A tyrosine at the very end of the target sequence lay at one edge of an otherwise helical binding site. The target was the UPF0122 protein DW006_06540 from Eubacteriales, and the binder was a helical minibinder of 72 residues. All structures and binding effects described here came from computation and would have to be confirmed by experiment.

Target sequence: MKDIFKSSLLYDFYGELLTNHQKEIYEDFILNDLSLGEIAEERGISRQGVHDLVKRCDKTLNGYEEKLHLLERFSKTKEDVEKICQLADSGDKNNIHEIKTIAQEILDNY

Starting binder sequence: SRVMWALYWIIFTVGSAERTGDDEKEEVILNLADRMIKHLMRDPDASDEVRADLRELQAKVDRMQRELAGRQ

Modelled complex:
């Protein structure tokens, strides 16, 4: 099943590495929710051409993430910060050691 | 805001280039950061403070790219 949300996040992180032509068509599909047929008509290319370009963009964006892991690392950092905030908001002083541990992991992994 | 999230992603990306230890990965990450900086610099919603941060980040990326080229 295609995950449009993950594709949108991958595009936010790596989309600037695509060509302008790729970005325009990929944005129409992922961000603007146009069908392959609508894009083909608007851009004056075949529906198969749009499909092949979208698939190539998907492969390229996933390929960067598989090599670089920027989205995964950013997401982990965000989750860790959110957990620190939750622990601090609880008011439980027993959480101070866990907060320091998570903060150190963020610093070590950055 | 949208602009501040974009700035944070750029800062994260530049930091990733500093820490990768792999010249090929560093080159790709620096190219990404360069393009993201230039894109956000053209955003009309970017404040003068954001633009100052972007100029500093751009100078850092440029320096790192020159140093990388000297190693290859």
């Amino acid at each position: 099943m295609k995950d449009i949300f993950k594709s949108s996040l991958l595009y936010d992180f790596y989309g600037e590495l695509l060509t302008n032509h790729q970005k325009e068509i990929y944005e129409d599909f992922i961000l603007n929710d146009l069908s392959l047929g609508e894009i083909a008509e608007e851009r004056g290319i075949s529906r198969q051409g749009v499909h092949d370009l979208v698939k190539r963009c998907d492969k390229t964006l996933n390929g960067y993430e598989e090599k670089l892991h920027l989205l995964e690392r950013f997401s982990k950092t965000k989750e860790d910060v959110e957990k620190i905030c939750q622990l601090a908001d609880s008011g439980d002083k027993n959480n101070i050691h866990e907060i320091k541990t998570i903060a150190q992991e963020i610093l070590d992994n950055y | 805001s949208r602009v501040m999230w974009a700035l944070y992603w750029i800062i994260f990306t530049v930091g990733s280039a500093e820490r990768t230890g792999d010249d090929e990965k560093e080159e790709v990450i620096l190219n990404l950061a360069d393009r993201m900086i230039k894109h956000l610099m053209r955003d009309p919603d970017a404040s003068d403070e954001v633009r100052a941060d972007l100029r500093e980040l751009q100078a850092k990326v440029d320096r790192m790219q020159r140093e990388l080229a000297g190693r290859q």

In the starting model, binder helix 1 placed Trp5, Trp9 and Phe12 around target Phe74 and reached the terminal Tyr110. Binder helix 2 ran from target Lys67 and Leu68 to Glu16. Each design was built on the running best, initially the starting binder, and compared with it.

The substitution p.Val28Ala was predicted to diminish binding. Val28, in binder helix 2, had rested against target Tyr64. The variant could not be placed reliably on the target, but the removal of two methyl groups plausibly left that aromatic ring less well covered.

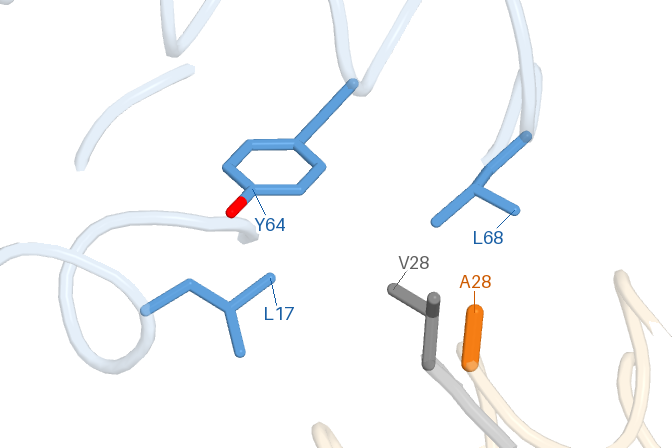
Binder p.Val28Ala is shown with the old side chain in gray, the new one in orange, and target Leu17, Tyr64 and Leu68 in blue. In every panel, a dashed line is a polar contact in that particular model; the text counts only contacts that most of the models share.

With p.Lys25Leu, predicted binding was much weaker. Lys25 of binder helix 2 had lain against target Leu68 and donated a hydrogen bond to the backbone of target Lys67. Leucine cannot make that side-chain bond, a possible cause of the loss, although no dependable model of the complex emerged.

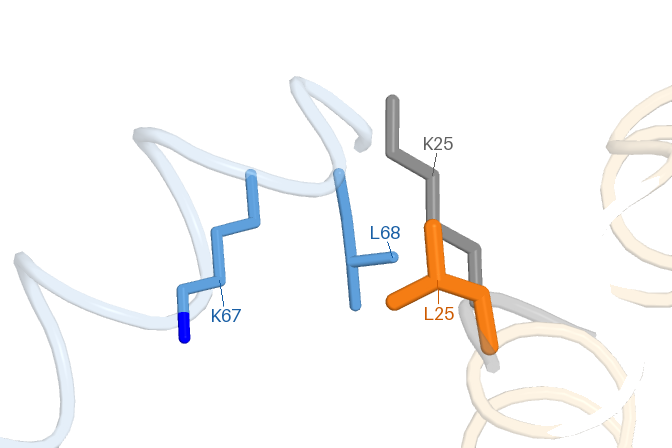
Binder p.Lys25Leu is shown beside target Lys67 and Leu68.

The design p.Arg19Asn + p.Leu32Arg gave a large predicted loss. Arg19, in binder helix 1, had contacted target Tyr110 and hydrogen-bonded to the target backbone at Asp108 and Tyr110, while Leu32, in helix 2, had nestled against target Tyr14 and Leu17. The new binding geometry was uncertain. Asparagine may have been too short to reach the target's tail, and arginine too polar for a hydrophobic patch, but this design could not separate the two effects.

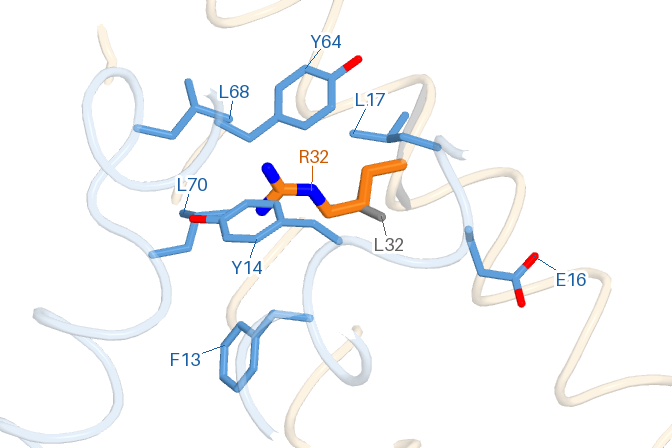
Binder p.Leu32Arg, with the variant superimposed on the earlier design's pose, is shown near target Phe13, Tyr14, Leu17 and Tyr64.

The substitution p.Arg63Glu was predicted to impair binding. Arg63, in binder helix 3, had made no lasting contact with the target, and the variant had no well-defined bound position, so contacts did not explain the result. The charge reversal might have affected the binder's fold or overall electrostatics.

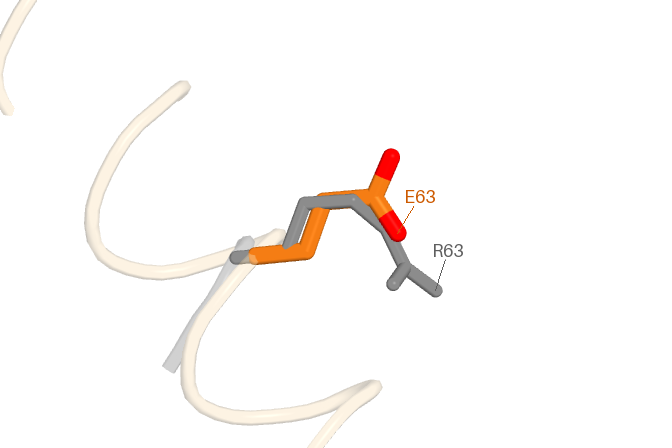
Binder p.Arg63Glu is shown with no target residue near enough to be drawn.

For p.Trp5Leu, predicted binding was weaker. The indole of Trp5, in binder helix 1, had leaned on target Phe74 and Lys78. The smaller leucine probably covered less of this surface, though its own contacts could not be established.

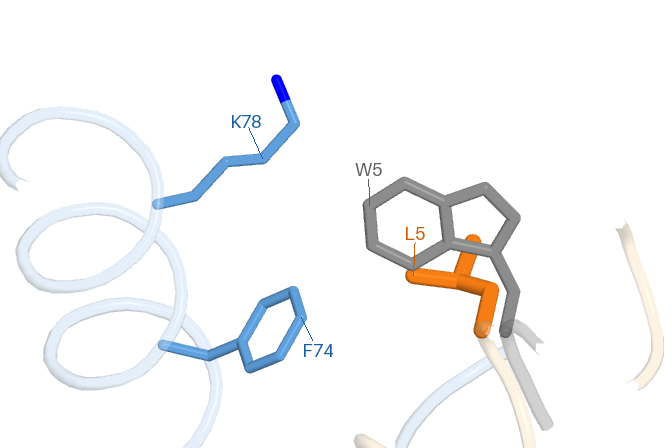
Binder p.Trp5Leu is shown with target Phe74 and Lys78.

Combining p.Phe12Leu + p.Arg35Lys was predicted to diminish binding greatly. Phe12 of binder helix 1 had sat among target Leu70, Arg73, Phe74 and Tyr110, and Arg35 of helix 2 had lain along target Glu16 and hydrogen-bonded to its backbone. The variant yielded no trustworthy complex. Both substitutions were conservative, yet one removed an aromatic ring and the other a guanidinium group, and either could have mattered.

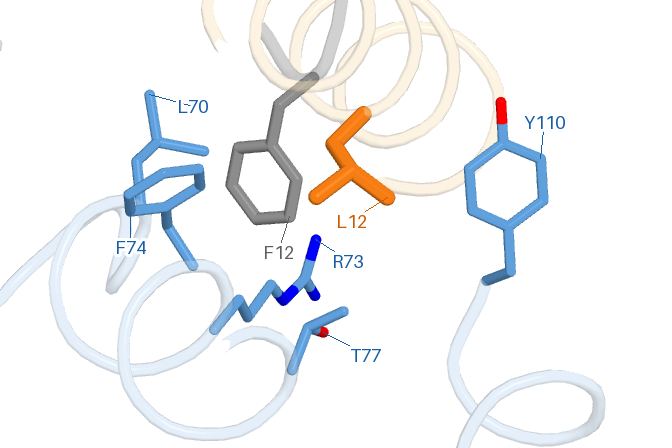
Binder p.Phe12Leu is shown among target Leu70, Arg73, Phe74, Thr77 and Tyr110.

The substitution p.Trp9Ile gave a large predicted gain and became the running best. Trp9, in binder helix 1, had contacted target Asp12, Phe13 and Phe74, whereas isoleucine kept only Asp12 and Phe13. Binder Trp5 acquired a hydrogen bond to target Asp12, and binder Phe12 lost its contact with target Leu70. The indole may have been too bulky here, with the compact, branched isoleucine letting the helix settle more favorably.

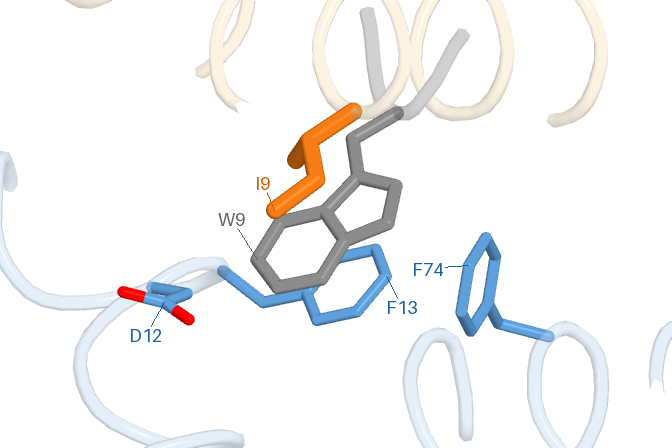
Binder p.Trp9Ile is shown facing target Asp12, Phe13 and Phe74.

With p.Ser16Met, predicted binding was essentially unchanged, and the substitution was not kept. Ser16 of binder helix 1 had only grazed target Leu70, while methionine lay against target Leu70, Arg73 and Tyr110. Binder Phe12, however, gave up a contact with target Phe13. The added packing apparently brought no net benefit.

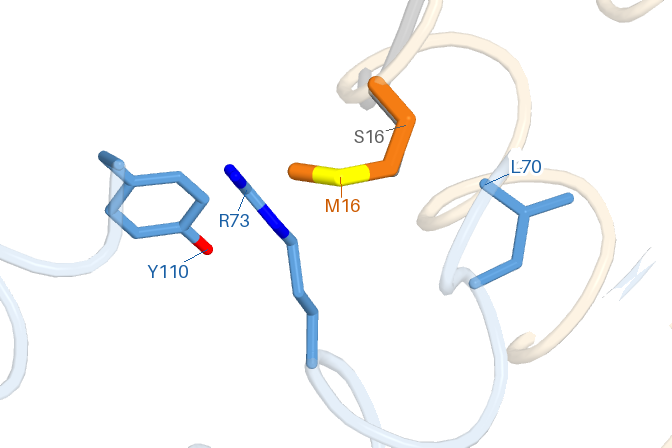
Binder p.Ser16Met is shown near target Leu70, Arg73 and Tyr110.

On its own, p.Leu32Arg was predicted to impair binding severely. In the running best, binder Leu32 was seated against target Phe13, Tyr14 and Leu17. No reliable arrangement was found for the variant, consistent with the cost of burying a charge among nonpolar side chains. This substitution could therefore have sufficed for the loss in the earlier pair, leaving the effect of p.Arg19Asn unknown.

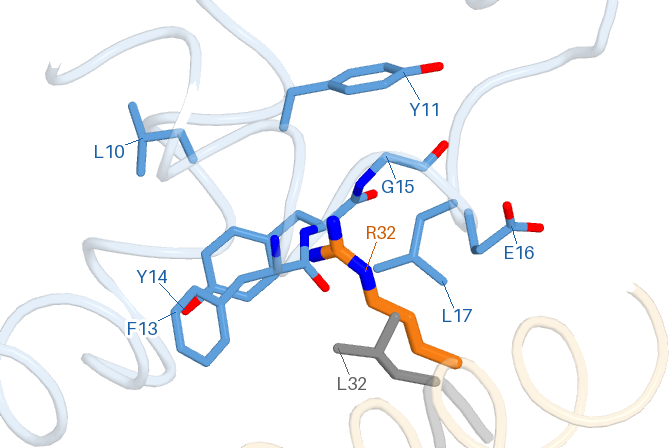
Binder p.Leu32Arg, with the variant overlaid on the earlier design's pose, is shown with target residues including Phe13, Tyr14, Glu16 and Leu17.

The design p.Ile29Ala produced a large predicted loss. Ile29, in binder helix 2, had made a hydrophobic contact with target Leu68. Alanine was probably too short to fill that space, although the variant's placement remained unresolved.

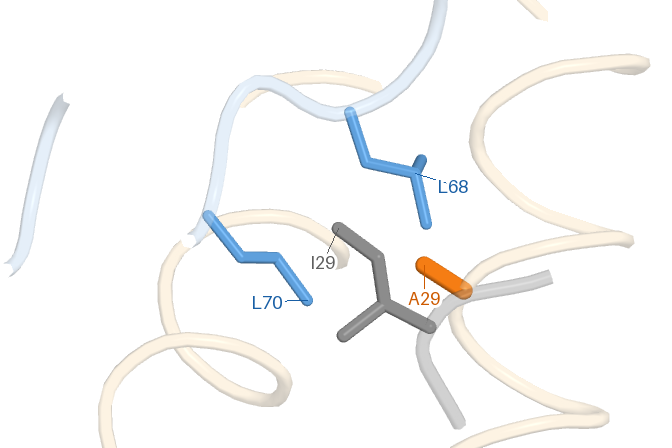
Binder p.Ile29Ala is shown beside target Leu68 and Leu70.

At the same position, p.Ile29Met was predicted to diminish binding. Methionine still met target Leu68, but the binder shifted. Binder Arg2 gained a hydrogen bond to target Ser8, a contact with Leu9 and a salt bridge with Asp12. Meanwhile, target Asp12 lost its hydrogen bond from binder Trp5 and its contact with binder Ile9, and binder Phe12 left target Phe13. Together with the alanine result, this suggested that both the bulk and the branched shape of isoleucine mattered.

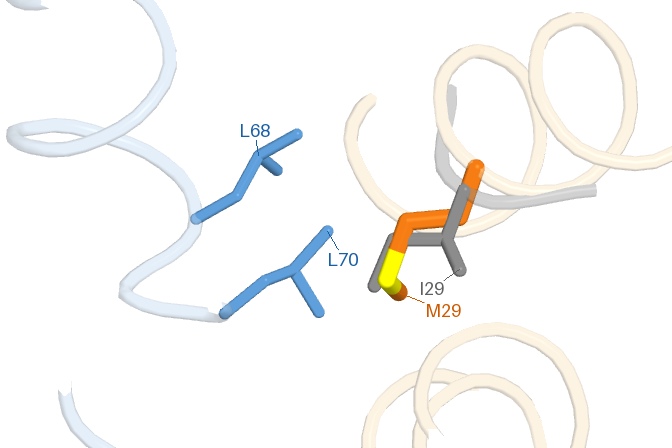
Binder p.Ile29Met is shown beside target Leu68 and Leu70.

For p.Ile9Met + p.Gly15Trp, both in binder helix 1, predicted binding was much weaker. Methionine preserved the contacts of Ile9 with target Asp12 and Phe13. Gly15 had been in marginal contact with target Tyr110, whereas tryptophan skimmed target Thr77, Ile106 and Leu107, and binder Arg19 lost its hydrogen bond to the Tyr110 backbone. The large ring may have crowded the target's tail, but neither substitution was tested alone.

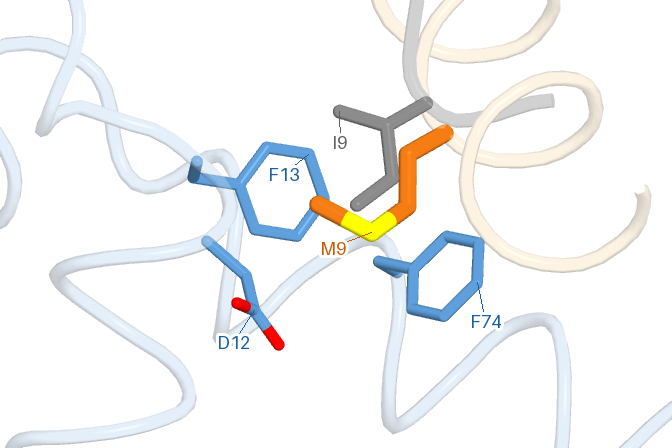
Binder p.Ile9Met is shown with target Asp12, Phe13 and Phe74.

The substitution p.Met36Ser was predicted to improve binding and joined p.Trp9Ile in the running best. Met36, in binder helix 2, had pressed against target Glu16, which serine scarcely reached. Binder Phe12 regained target Leu70 and released Phe13. A small polar residue may have suited this acidic edge better than a long hydrophobic one.

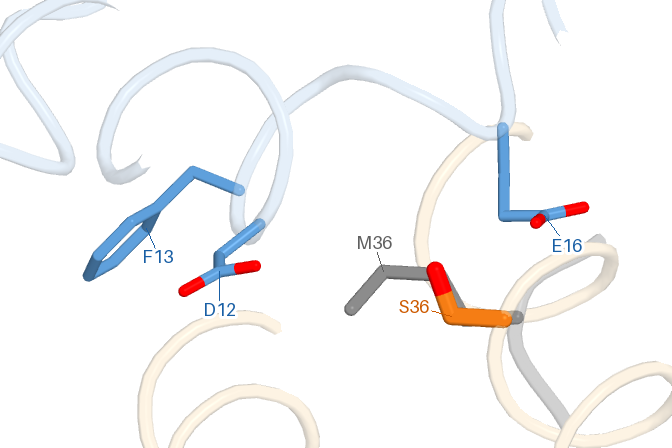
Binder p.Met36Ser is shown near target Asp12, Phe13 and Glu16.

With p.Phe12Ile came a predicted loss. Binder Phe12 had spanned target Leu70, Arg73, Phe74 and Tyr110, but isoleucine reached only Phe13 and Phe74. Binder Tyr8 now met target Phe74, and binder Arg19 contacted target Asn109 and hydrogen-bonded to its backbone, evidently without compensating. The broad aromatic ring seemed better able to bridge the target's helix and terminal tyrosine, a reading also compatible with the earlier design containing p.Phe12Leu.

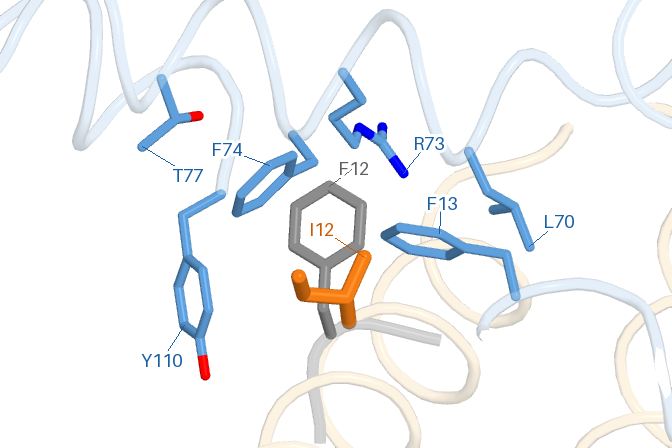
Binder p.Phe12Ile is shown among target Phe13, Leu70, Arg73, Phe74 and Tyr110.

The pair p.Tyr8Ser + p.Val28Ile was predicted to boost binding, and both substitutions entered the running best. Tyr8, in binder helix 1, had lacked a consistent target contact, and serine only brushed target Phe74. In helix 2, Ile28 kept the valine's contact with target Tyr64 and added Lys67. Binder Ser16 gained a hydrogen bond to target Arg73 and binder Glu24 a salt bridge with target Lys67, while binder Arg19 lost a hydrogen bond to the backbone of target Leu107. Fuller packing at position 28 would fit the earlier alanine result, but the gain could be assigned only to the pair.

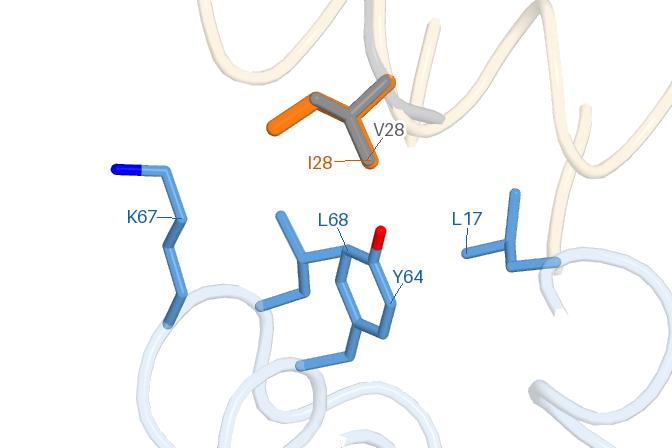
Binder p.Val28Ile is shown with target Leu17, Tyr64, Lys67 and Leu68.

The substitution p.His39Lys left predicted binding about the same and was not retained. His39, in binder helix 2, had rested on target Glu16, and lysine kept this contact while adding a salt bridge. At the rim of an interface, competition from water and the cost of ordering a flexible side chain may have cancelled the attraction.

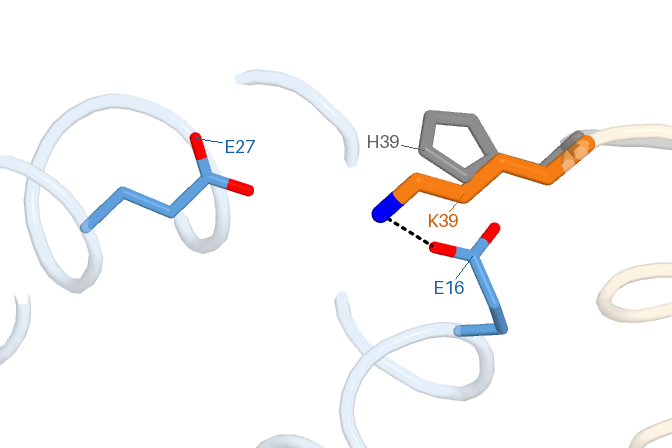
Binder p.His39Lys is shown near target Glu16 and Glu27.

The best design overall carried p.Tyr8Ser + p.Trp9Ile + p.Val28Ile + p.Met36Ser. Its predicted binding was much stronger than that of the starting binder, and its interface was modelled with confidence.

Final binder sequence: SRVMWALSIIIFTVGSAERTGDDEKEEIILNLADRSIKHLMRDPDASDEVRADLRELQAKVDRMQRELAGRQ

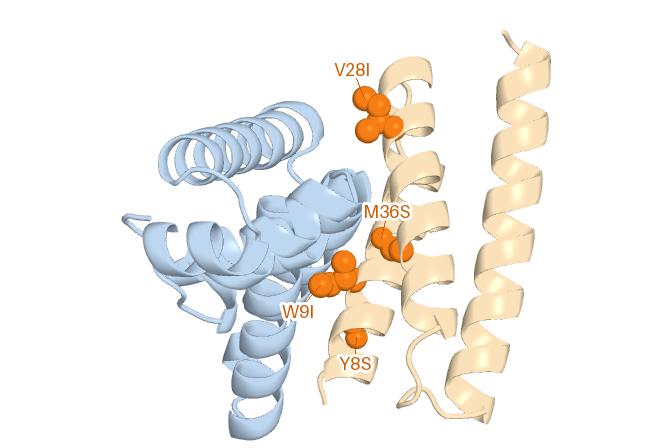
The whole final complex is shown with the target in pale blue, the binder in pale orange, and the side chains that differ from the start as orange spheres.

Taken together, the predictions favored a closely fitted hydrophobic face on two binder helices. On helix 1, they favored tryptophan at position 5, against target Leu9 and Phe74 and hydrogen-bonded to Asp12; a compact isoleucine at position 9, against target Asp12 and Phe13; and phenylalanine at position 12, among target Leu70, Arg73, Phe74 and Tyr110. On helix 2, they favored branched aliphatic residues: Ile28 (tested only with Ser8) at target Tyr64, Ile29 at target Leu68, and Leu32 at target Phe13, Tyr14 and Leu17.

Around this core, the favored design was polar. Binder Ser16 met target Arg73, binder Glu24 and Lys25 met target Lys67, and binder Arg19 and Arg35 bonded to the target backbone at Tyr110 and Glu16, respectively, though neither arginine was tested alone. Binder His39 and the small Ser36 also bordered target Glu16. The predictions disfavored tryptophan at binder position 9, smaller side chains at 5, 12, 28 or 29, methionine at 29 or 36, leucine at 25, arginine at 32, charge reversal at 63, and methionine at 9 combined with tryptophan at 15. Extra packing at position 16 or an extra salt bridge at position 39 brought no predicted advantage.